# Designing a minibinder against ribonuclease VapC

The target is bacterial ribonuclease VapC: MRALLDVNVLIALLDQNHISHDPAWHWMESNIESGWATCPITQNGCVRIMSQPTYPNQHTAGEISQRLRQATHQEFHQFWADEVSILEPAIVNWDLLIGPRQLTDIYLLALAVKNNGRFITFDTRISTQMVHGAASEHLTVI

Starting binder: SEEEESEEELKEILKELKEALKELIENPGGFNNEELRQYLSEIQTEFYEEYDDDNEEIAREFAKIMSAIKKIMKSQ

Folding the sequences together gives this model.
């Protein structure tokens, strides 16, 4: 199943000093042939966060954008449009939402389900029960 | 105001990280390194998603505490 990478996983792959840099690359090396994906939210989030003025060893938004362009220009990568609306009924199980910090991860899990793929994240608090139609194969926490 | 709400959110995230550091110092054997790594990876993303240019002092403190936690993890 093609793997949509969370913003934090993308950042970990690009930032040599990230606490999860090595585990993210170990995972990617083992899974790249199954394919990976990005979407506007993950691309925009990665560029915005890594270009913050106080981000450790900060780079410009243009530099991060160029690195992402190079990384995504390959046969195993696919771009997924933001075609899911959390406002649509039967997408999100709102009763299980713990707080607003999880909303982006919940959206990305829903996007992966729509694309018959899986969502890869460091967030241990997300559960497949939060997204209708999600099952254990749709979520990998690394 | 939105700027005050952002600063308040950043302070809350920073407080959470300070509490994690305190617990790590007081009970170093009580943490699973894999879970701590996953936690640090998530909280870093949450912080810089919320970050506003007007909060450089908070961001410097956040980075300092993150570095301290990473050093303790490496010494294990």
């Amino acid at each position: 199943m093609r793997a949509l990478l969370d913003v934090n996983v993308l950042i970990a792959l690009l930032d040599q000093n990230h606490i999860s840099h090595d585990p993210a690359w170990h995972w990617m090396e083992s899974n790249i042939e199954s394919g990976w994906a990005t979407c506007p939210i993950t691309q925009n989030g990665c560029v915005r966060i890594m270009s913050q003025p106080t981000y450790p060893n900060q780079h410009t938004a243009g530099e991060i954008s160029q690195r992402l362009r190079q990384a995504t220009h390959q046969e195993f990568h696919q771009f997924w449009a933001d075609e899911v609306s959390i406002l649509e009924p039967a997408i999100v199980n709102w009763d299980l939402l713990i707080g607003p910090r999880q909303l982006t991860d919940i959206y990305l899990l829903a996007l992966a389900v729509k694309n018959n793929g899986r969502f890869i994240t460091f967030d241990t608090r997300i559960s497949t029960q939060m997204v209708h139609g999600a099952a254990s194969e749709h979520l990998t926490v690394i | 105001s939105e700027e005050e709400e952002s600063e308040e959110e950043l302070k809350e995230i920073l407080k959470e990280l300070k509490e994690a550091l305190k617990e790590l110092i007081e009970n170093p054997g009580g943490f699973n390194n894999e879970e701590l790594r996953q936690y640090l990876s998530e909280i870093q993303t949450e912080f810089y998603e919320e970050y506003d240019d007007d909060n450089e002092e908070i961001a410097r403190e956040f980075a300092k505490i993150m570095s301290a936690i990473k050093k303790i993890m490496k010494s294990q």

Every structure and outcome here is a computed prediction, not a laboratory measurement.

## The loop after helix 2, and helix 1

What happens with Y51V, in the binder loop just after helix 2?

Result: The modelled interface improves. Tyr51 rests against target Gln52; the smaller Val51 keeps that contact and adds a backbone hydrogen bond to Gln52, while binder Tyr48 loses its own. Farther off, binder Leu40 meets target Ile19, and binder Lys70 bonds to the backbone of target Asn17. Removing the bulky ring may let the binder settle differently. This variant becomes the working design.

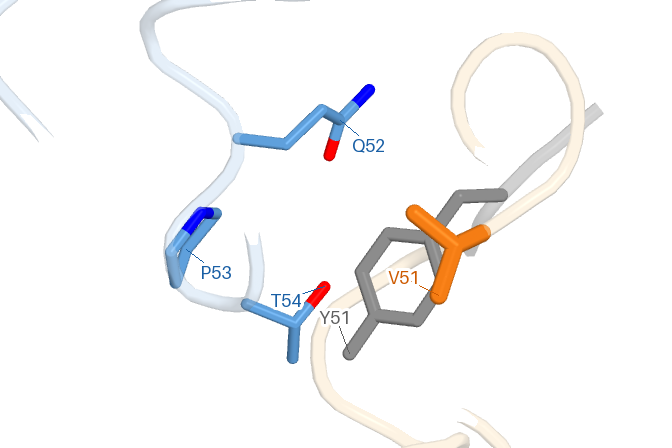
Y51V beside target Gln52, Pro53 and Thr54, with the old side chain gray, the new one orange and target residues blue. Each close-up shows one of several predicted models, with close polar atoms joined by dashes; only those that persist from model to model count as bonds in the text.

How does E9Q, which neutralizes a charge on helix 1, fare?

Result: Predicted binding is essentially unchanged. Glu9 forms a salt bridge with target Arg101, whereas Gln9 only grazes it, so that bridge appears to contribute little. The replacement is not kept.

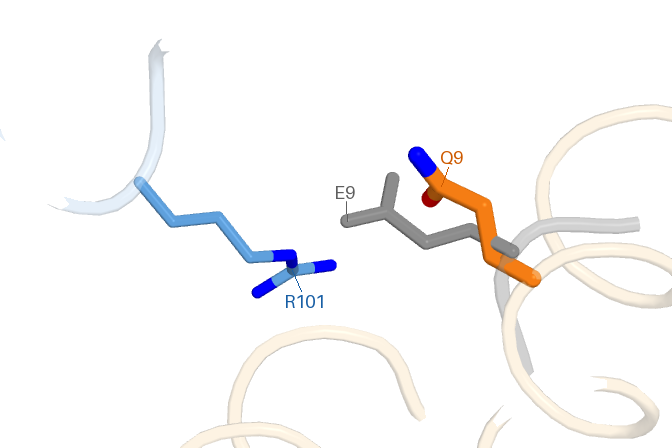
E9Q next to target Arg101.

What does D53E, a longer acid in the loop after helix 2, do?

Result: The predicted effect is neutral. Both side chains only brush target Pro53, so the extra reach finds no new partner. Asp53 stays.

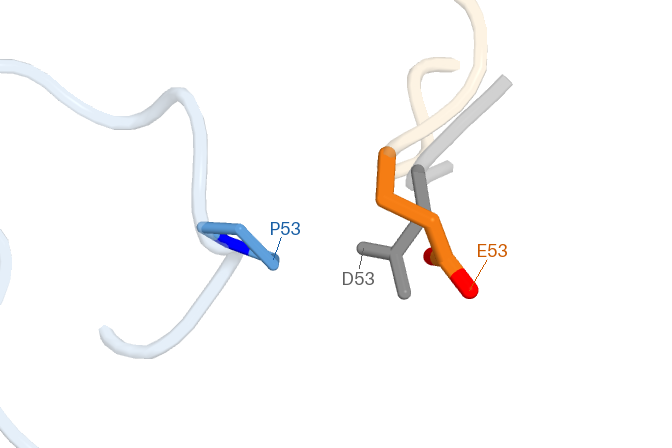
D53E next to target Pro53.

## Helix 2 and its neighbours

What follows from Q38R, which adds a positive charge early in helix 2?

Result: Predicted affinity rises. Gln38 lies against target Thr124 and Ile142 and hydrogen-bonds to the Ile142 backbone. Arg38 keeps that bond but lies along Val141 and Ile142. Because Ile142 ends the target chain, a long, positive side chain may suit the terminal carboxylate. Hydrogen bonds also form from binder Thr45 to target Asn8 and from the backbone of binder Tyr48 to target Gln52. Q38R joins the working design.

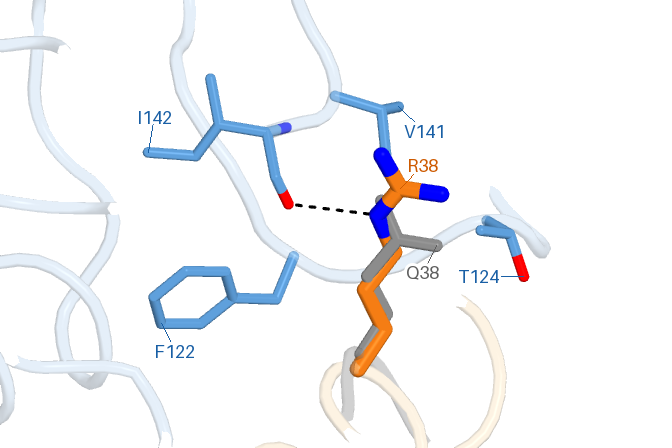
Q38R among target Phe122, Thr124, Val141 and Ile142.

How does the binder respond to R37Y/Q44L/V51H, spanning helix 2 and the following loop?

Result: The modelled interface deteriorates sharply, and the binder can no longer be placed reliably. In the working design, Arg37 hydrogen-bonds to target Ser20 and the Ile142 backbone, Gln44 bonds to target Tyr55, and Val51 touches target Gln52. Tyrosine lacks arginine's charge and flexibility, and leucine's side chain cannot hydrogen-bond. Lost polar contacts are a plausible cause, though no single replacement can be blamed. All are dropped.

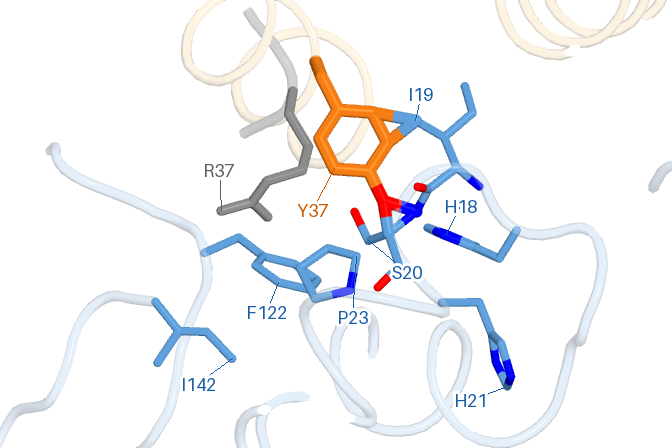
R37Y with nearby target residues, including Ile19, Ser20, Pro23 and Ile142.

What comes of Y48R, late in helix 2?

Result: Predicted binding is greatly reduced. Tyr48 lies against target Thr54, Tyr55 and Pro56. Arg48 still touches Tyr55, reaches target Ile49 and Gln52 and hydrogen-bonds to Thr54, but leaves Pro56. Binder Glu49 gains a salt bridge to target Arg48 while losing target Ile49; binder Gln44 and Val51 also lose contacts. The new polar bonds apparently cannot substitute for a flat ring against this tyrosine and proline surface. Tyr48 stays.

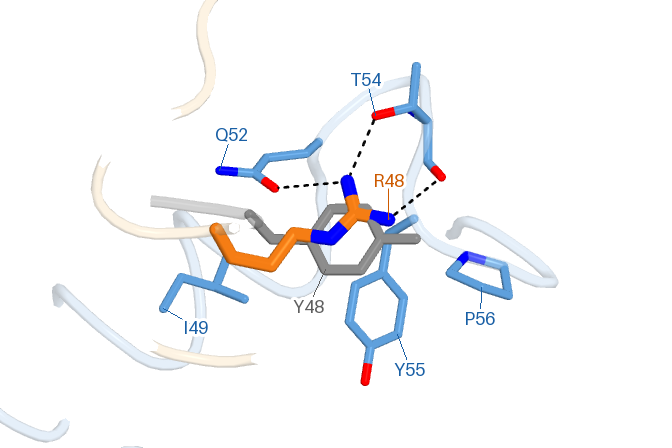
Y48R among target Ile49, Gln52, Thr54, Tyr55 and Pro56.

What is the effect of E3L, near the start of helix 1?

Result: Predicted affinity holds about level. Neither Glu3 nor Leu3 makes lasting contact with the target, which probably explains why exchanging charge for hydrocarbon matters so little. Glu3 remains.

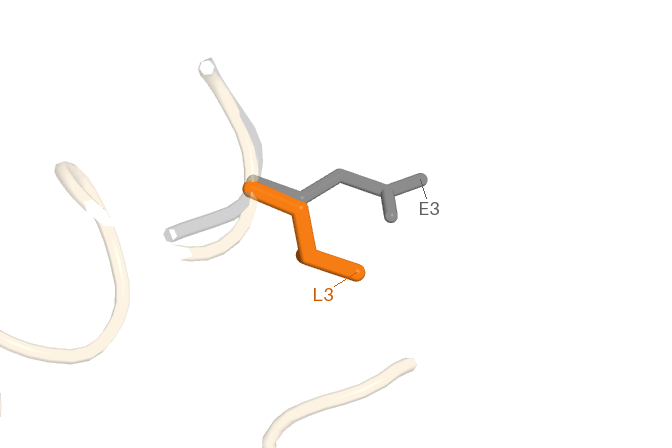
E3L, with no target residue close enough to draw.

What happens when L40A/E42V/T45G shrinks side chains in the middle of helix 2?

Result: The modelled interaction gets stronger. Glu42 hydrogen-bonds to target Asn8 but sits near the like charges of target Asp6, Asp105 and Asp123. Uncharged Val42 instead fits against target Phe122 and Asp123. Ala40 retains the contact with target Ile19, while Gly45 gives up threonine's hydrogen bond to Asn8. Binder Gln44 and Tyr48 lose hydrogen bonds too.

Relief of charge repulsion may outweigh those losses, but this round does not separate the replacements. All three enter the working design.

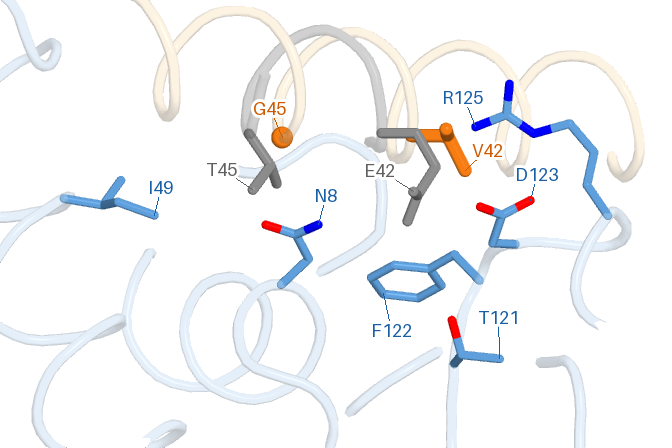
E42V and T45G near target Asn8, Ile49, Phe122, Asp123 and Arg125.

## Across the helices and loops

How does E8R/G29A/I65T, spread over helix 1, the next loop and helix 3, turn out?

Result: The predicted effect is negative. None of these positions holds a target contact before or after. Elsewhere, binder Val51 and Ala59 lose target Thr54 and binder Lys70 loses its bond to target Asn17, although binder Tyr48 gains Thr54 and binder Glu16 pairs with target Arg101. An indirect change in how the helices sit together is possible, but its source is unclear. The set is discarded.

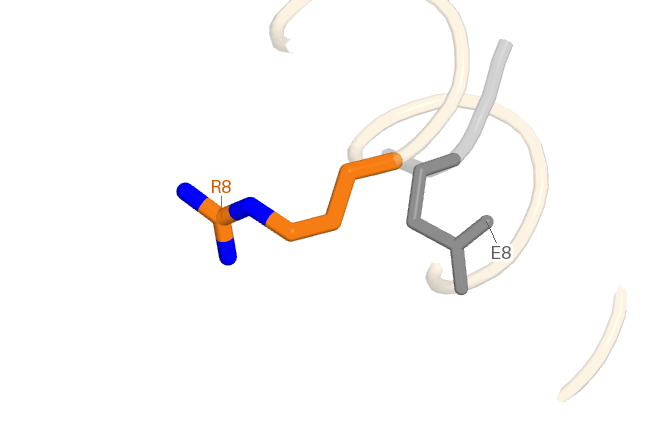
E8R, with the old binder laid onto the new pose and no target residue close enough to draw.

What does R38W/Y48V/N55H do to helix 2 and the loop beyond it?

Result: Predicted affinity falls steeply, and no dependable binding arrangement emerges. The replacements remove the arginine beside target Val141 and Ile142 and the ring against target Tyr55 and Pro56; binder Asn55 only skims target Thr54 to begin with. Tryptophan is bulky and uncharged, and valine has far less reach than tyrosine, so either could contribute. None is carried forward.

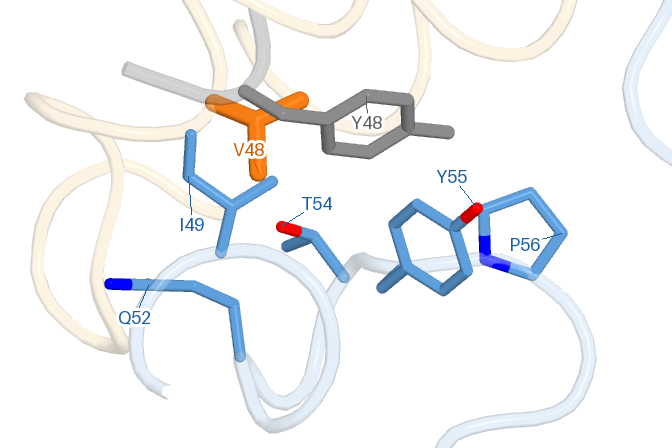
Y48V beside target Ile49, Gln52, Thr54, Tyr55 and Pro56.

What about E50I, at the end of helix 2?

Result: The modelled interaction gets much weaker. Neither Glu50 nor Ile50 steadily touches the target, yet the binder shifts. Its Arg37 loses the hydrogen bonds to target Ser20 and Ile142, its Arg38 trades packing against Ile142 for contacts with target Phe122 and Thr124, and its Gln44 meets target His18. Disturbing the arginines may account for the loss, but the contacts do not explain the shift itself. Glu50 is retained.

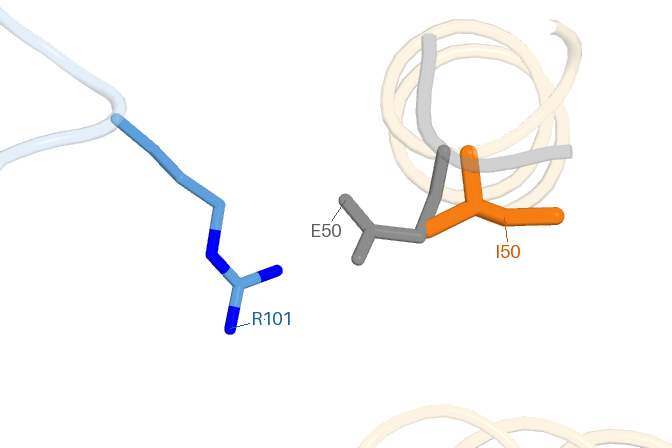
E50I with target Arg101.

How does S41Q, a longer polar side chain in helix 2, perform?

Result: Predicted binding is sharply reduced, leaving the binder's placement uncertain. Ser41 hydrogen-bonds to target Ser20 and sits against target Phe122. Glutamine can also form hydrogen bonds, so size is the likelier problem: the helix seems to approach too closely to accommodate it. The working design keeps Ser41.

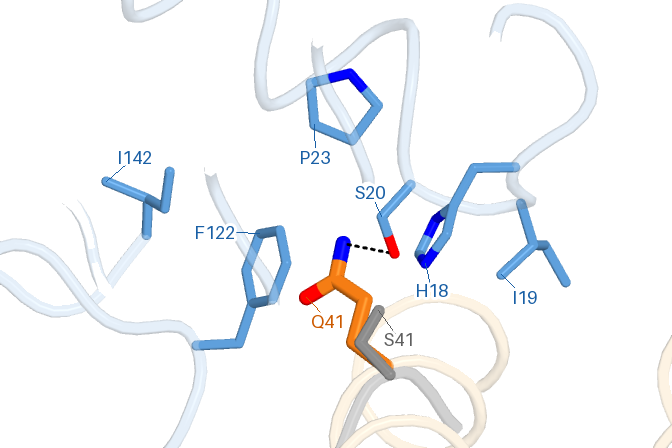
S41Q among target residues including His18, Ser20, Pro23 and Phe122.

What changes with L24F, which puts an aromatic ring on helix 1?

Result: The modelled interface is about as good as before. Neither residue has a stable target contact. Binder Glu16, Arg38 and Gln44 gain contacts while Ala40 and Val51 lose some, with no apparent net benefit. Leu24 stays.

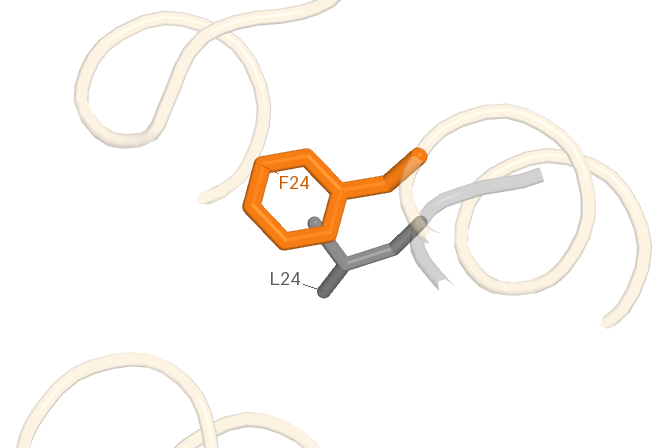
L24F, with the old binder overlaid on the new pose and no target residue within drawing range.

Where does G30A/D53E/A68G, in the loops and helix 3, lead?

Result: Predicted affinity hardly moves. Glu53 now rests on target Pro53, which Asp53 only brushes, but binder Val51 loses target Thr54. Binder positions 30 and 68 make no lasting target contact. As in the round with D53E alone, no advantage appears, and the working design is unchanged.

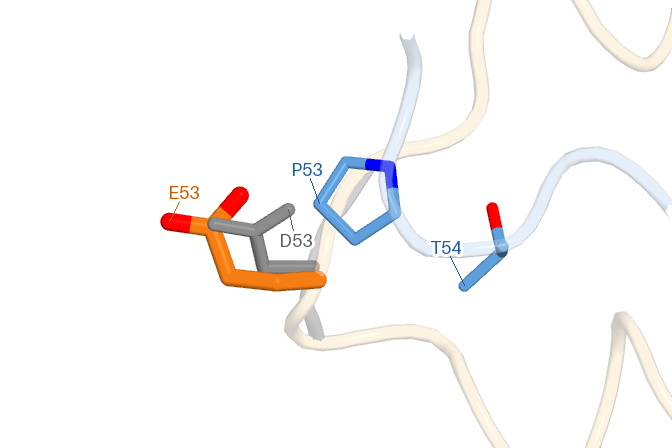
D53E beside target Pro53 and Thr54.

What results from R37A/S41D/E49K, which alters charges along helix 2?

Result: The predicted effect is strongly negative, with no trustworthy model of the complex. Ala37 cannot make arginine's side-chain bonds to target Ser20 and Ile142. Asp41 puts a larger, charged group where serine meets target Phe122. Lys49 reverses the charge that pairs with target Arg48. Each could be harmful, and their shares cannot be separated. All are set aside.

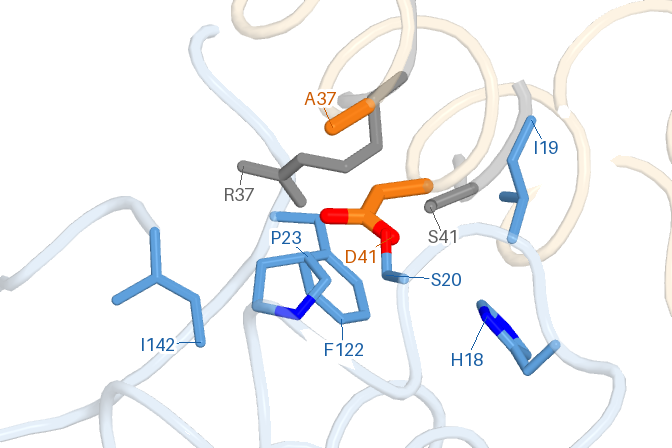
S41D and R37A, with the variant laid onto the earlier design's pose, near target Ser20, Pro23, Phe122 and Ile142.

What does adding a hydroxyl to helix 3 through A63S do?

Result: Predicted binding stays much the same. Alanine and serine both make only glancing contact with target Pro56, and the hydroxyl gains no bond to the target. Ala63 remains.

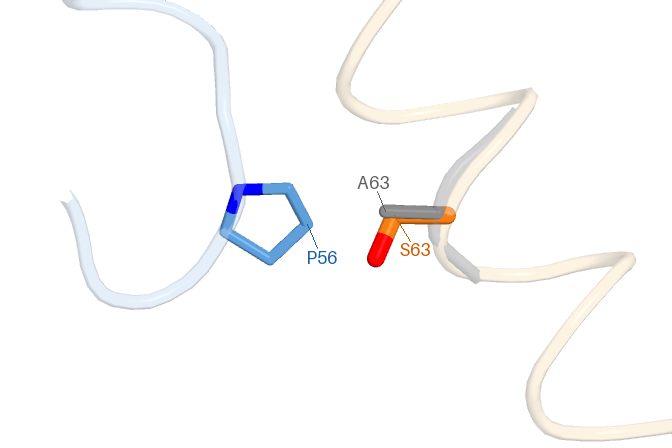
A63S next to target Pro56.

How does Y48D, an acid late in helix 2, fare?

Result: The modelled interface deteriorates severely, and the binder finds no reliable position. Tyr48 covers target Tyr55 and Pro56, a surface that short, charged aspartate is poorly suited to match. Since arginine also fares badly here, loss of the ring is a likelier explanation than the sign of the charge. Tyr48 is kept.

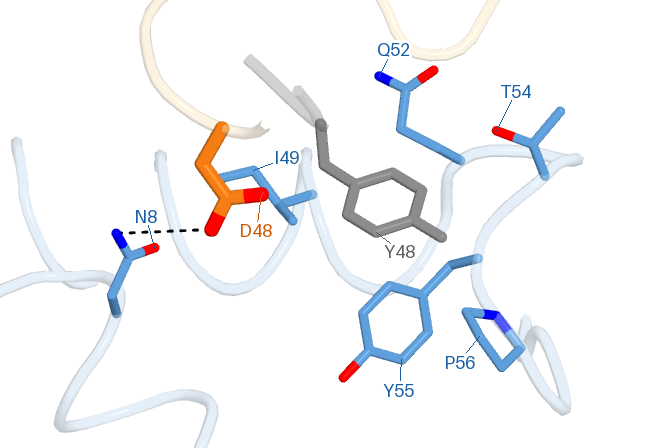
Y48D among target residues including Ile49, Gln52, Tyr55 and Pro56.

## The whole interface

The best design carries Q38R/L40A/E42V/T45G/Y51V. Its complex is modelled with confidence, and its predicted binding is greatly improved over the start.

Final binder: SEEEESEEELKEILKELKEALKELIENPGGFNNEELRRYASVIQGEFYEEVDDDNEEIAREFAKIMSAIKKIMKSQ

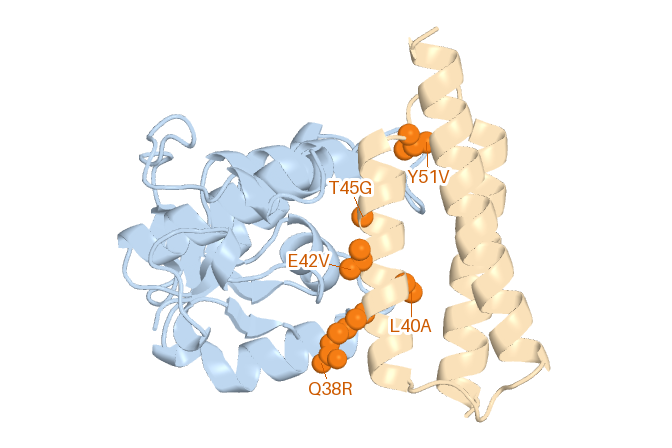
The final complex, with the target pale blue, the binder pale orange and side chains that differ from the start as orange spheres.

The predictions favor an interface carried by binder helix 2. At one end, they favor long, positive hydrogen-bond donors: Arg37 toward target Ser20 and Ile142, and Arg38 along the target's C terminus. Only Arg38 is supported by a single replacement. In the middle, they favor small, polar Ser41 and compact, uncharged Val42 beside target Phe122 and the acidic cluster, although Val42 is tested only together with Ala40 and Gly45.

At the other end, they favor aromatic Tyr48 against target Tyr55 and Pro56, followed by compact Val51. Binder Glu46 and Glu49 pair with target Arg125 and Arg48 respectively, though neither is tested alone. Helix 3 adds support, with Ala59 on target Thr54, and Lys70 and Met73 on target Ile19.

The predictions argue against a longer side chain at binder position 41, either charge at 48, isoleucine at 50 and, more tentatively, an acid at 42. Positions without target contacts bring no gain here and are not always safe to change. Overall, the models appear to favor matching shape and charge over simply adding hydrogen bonds.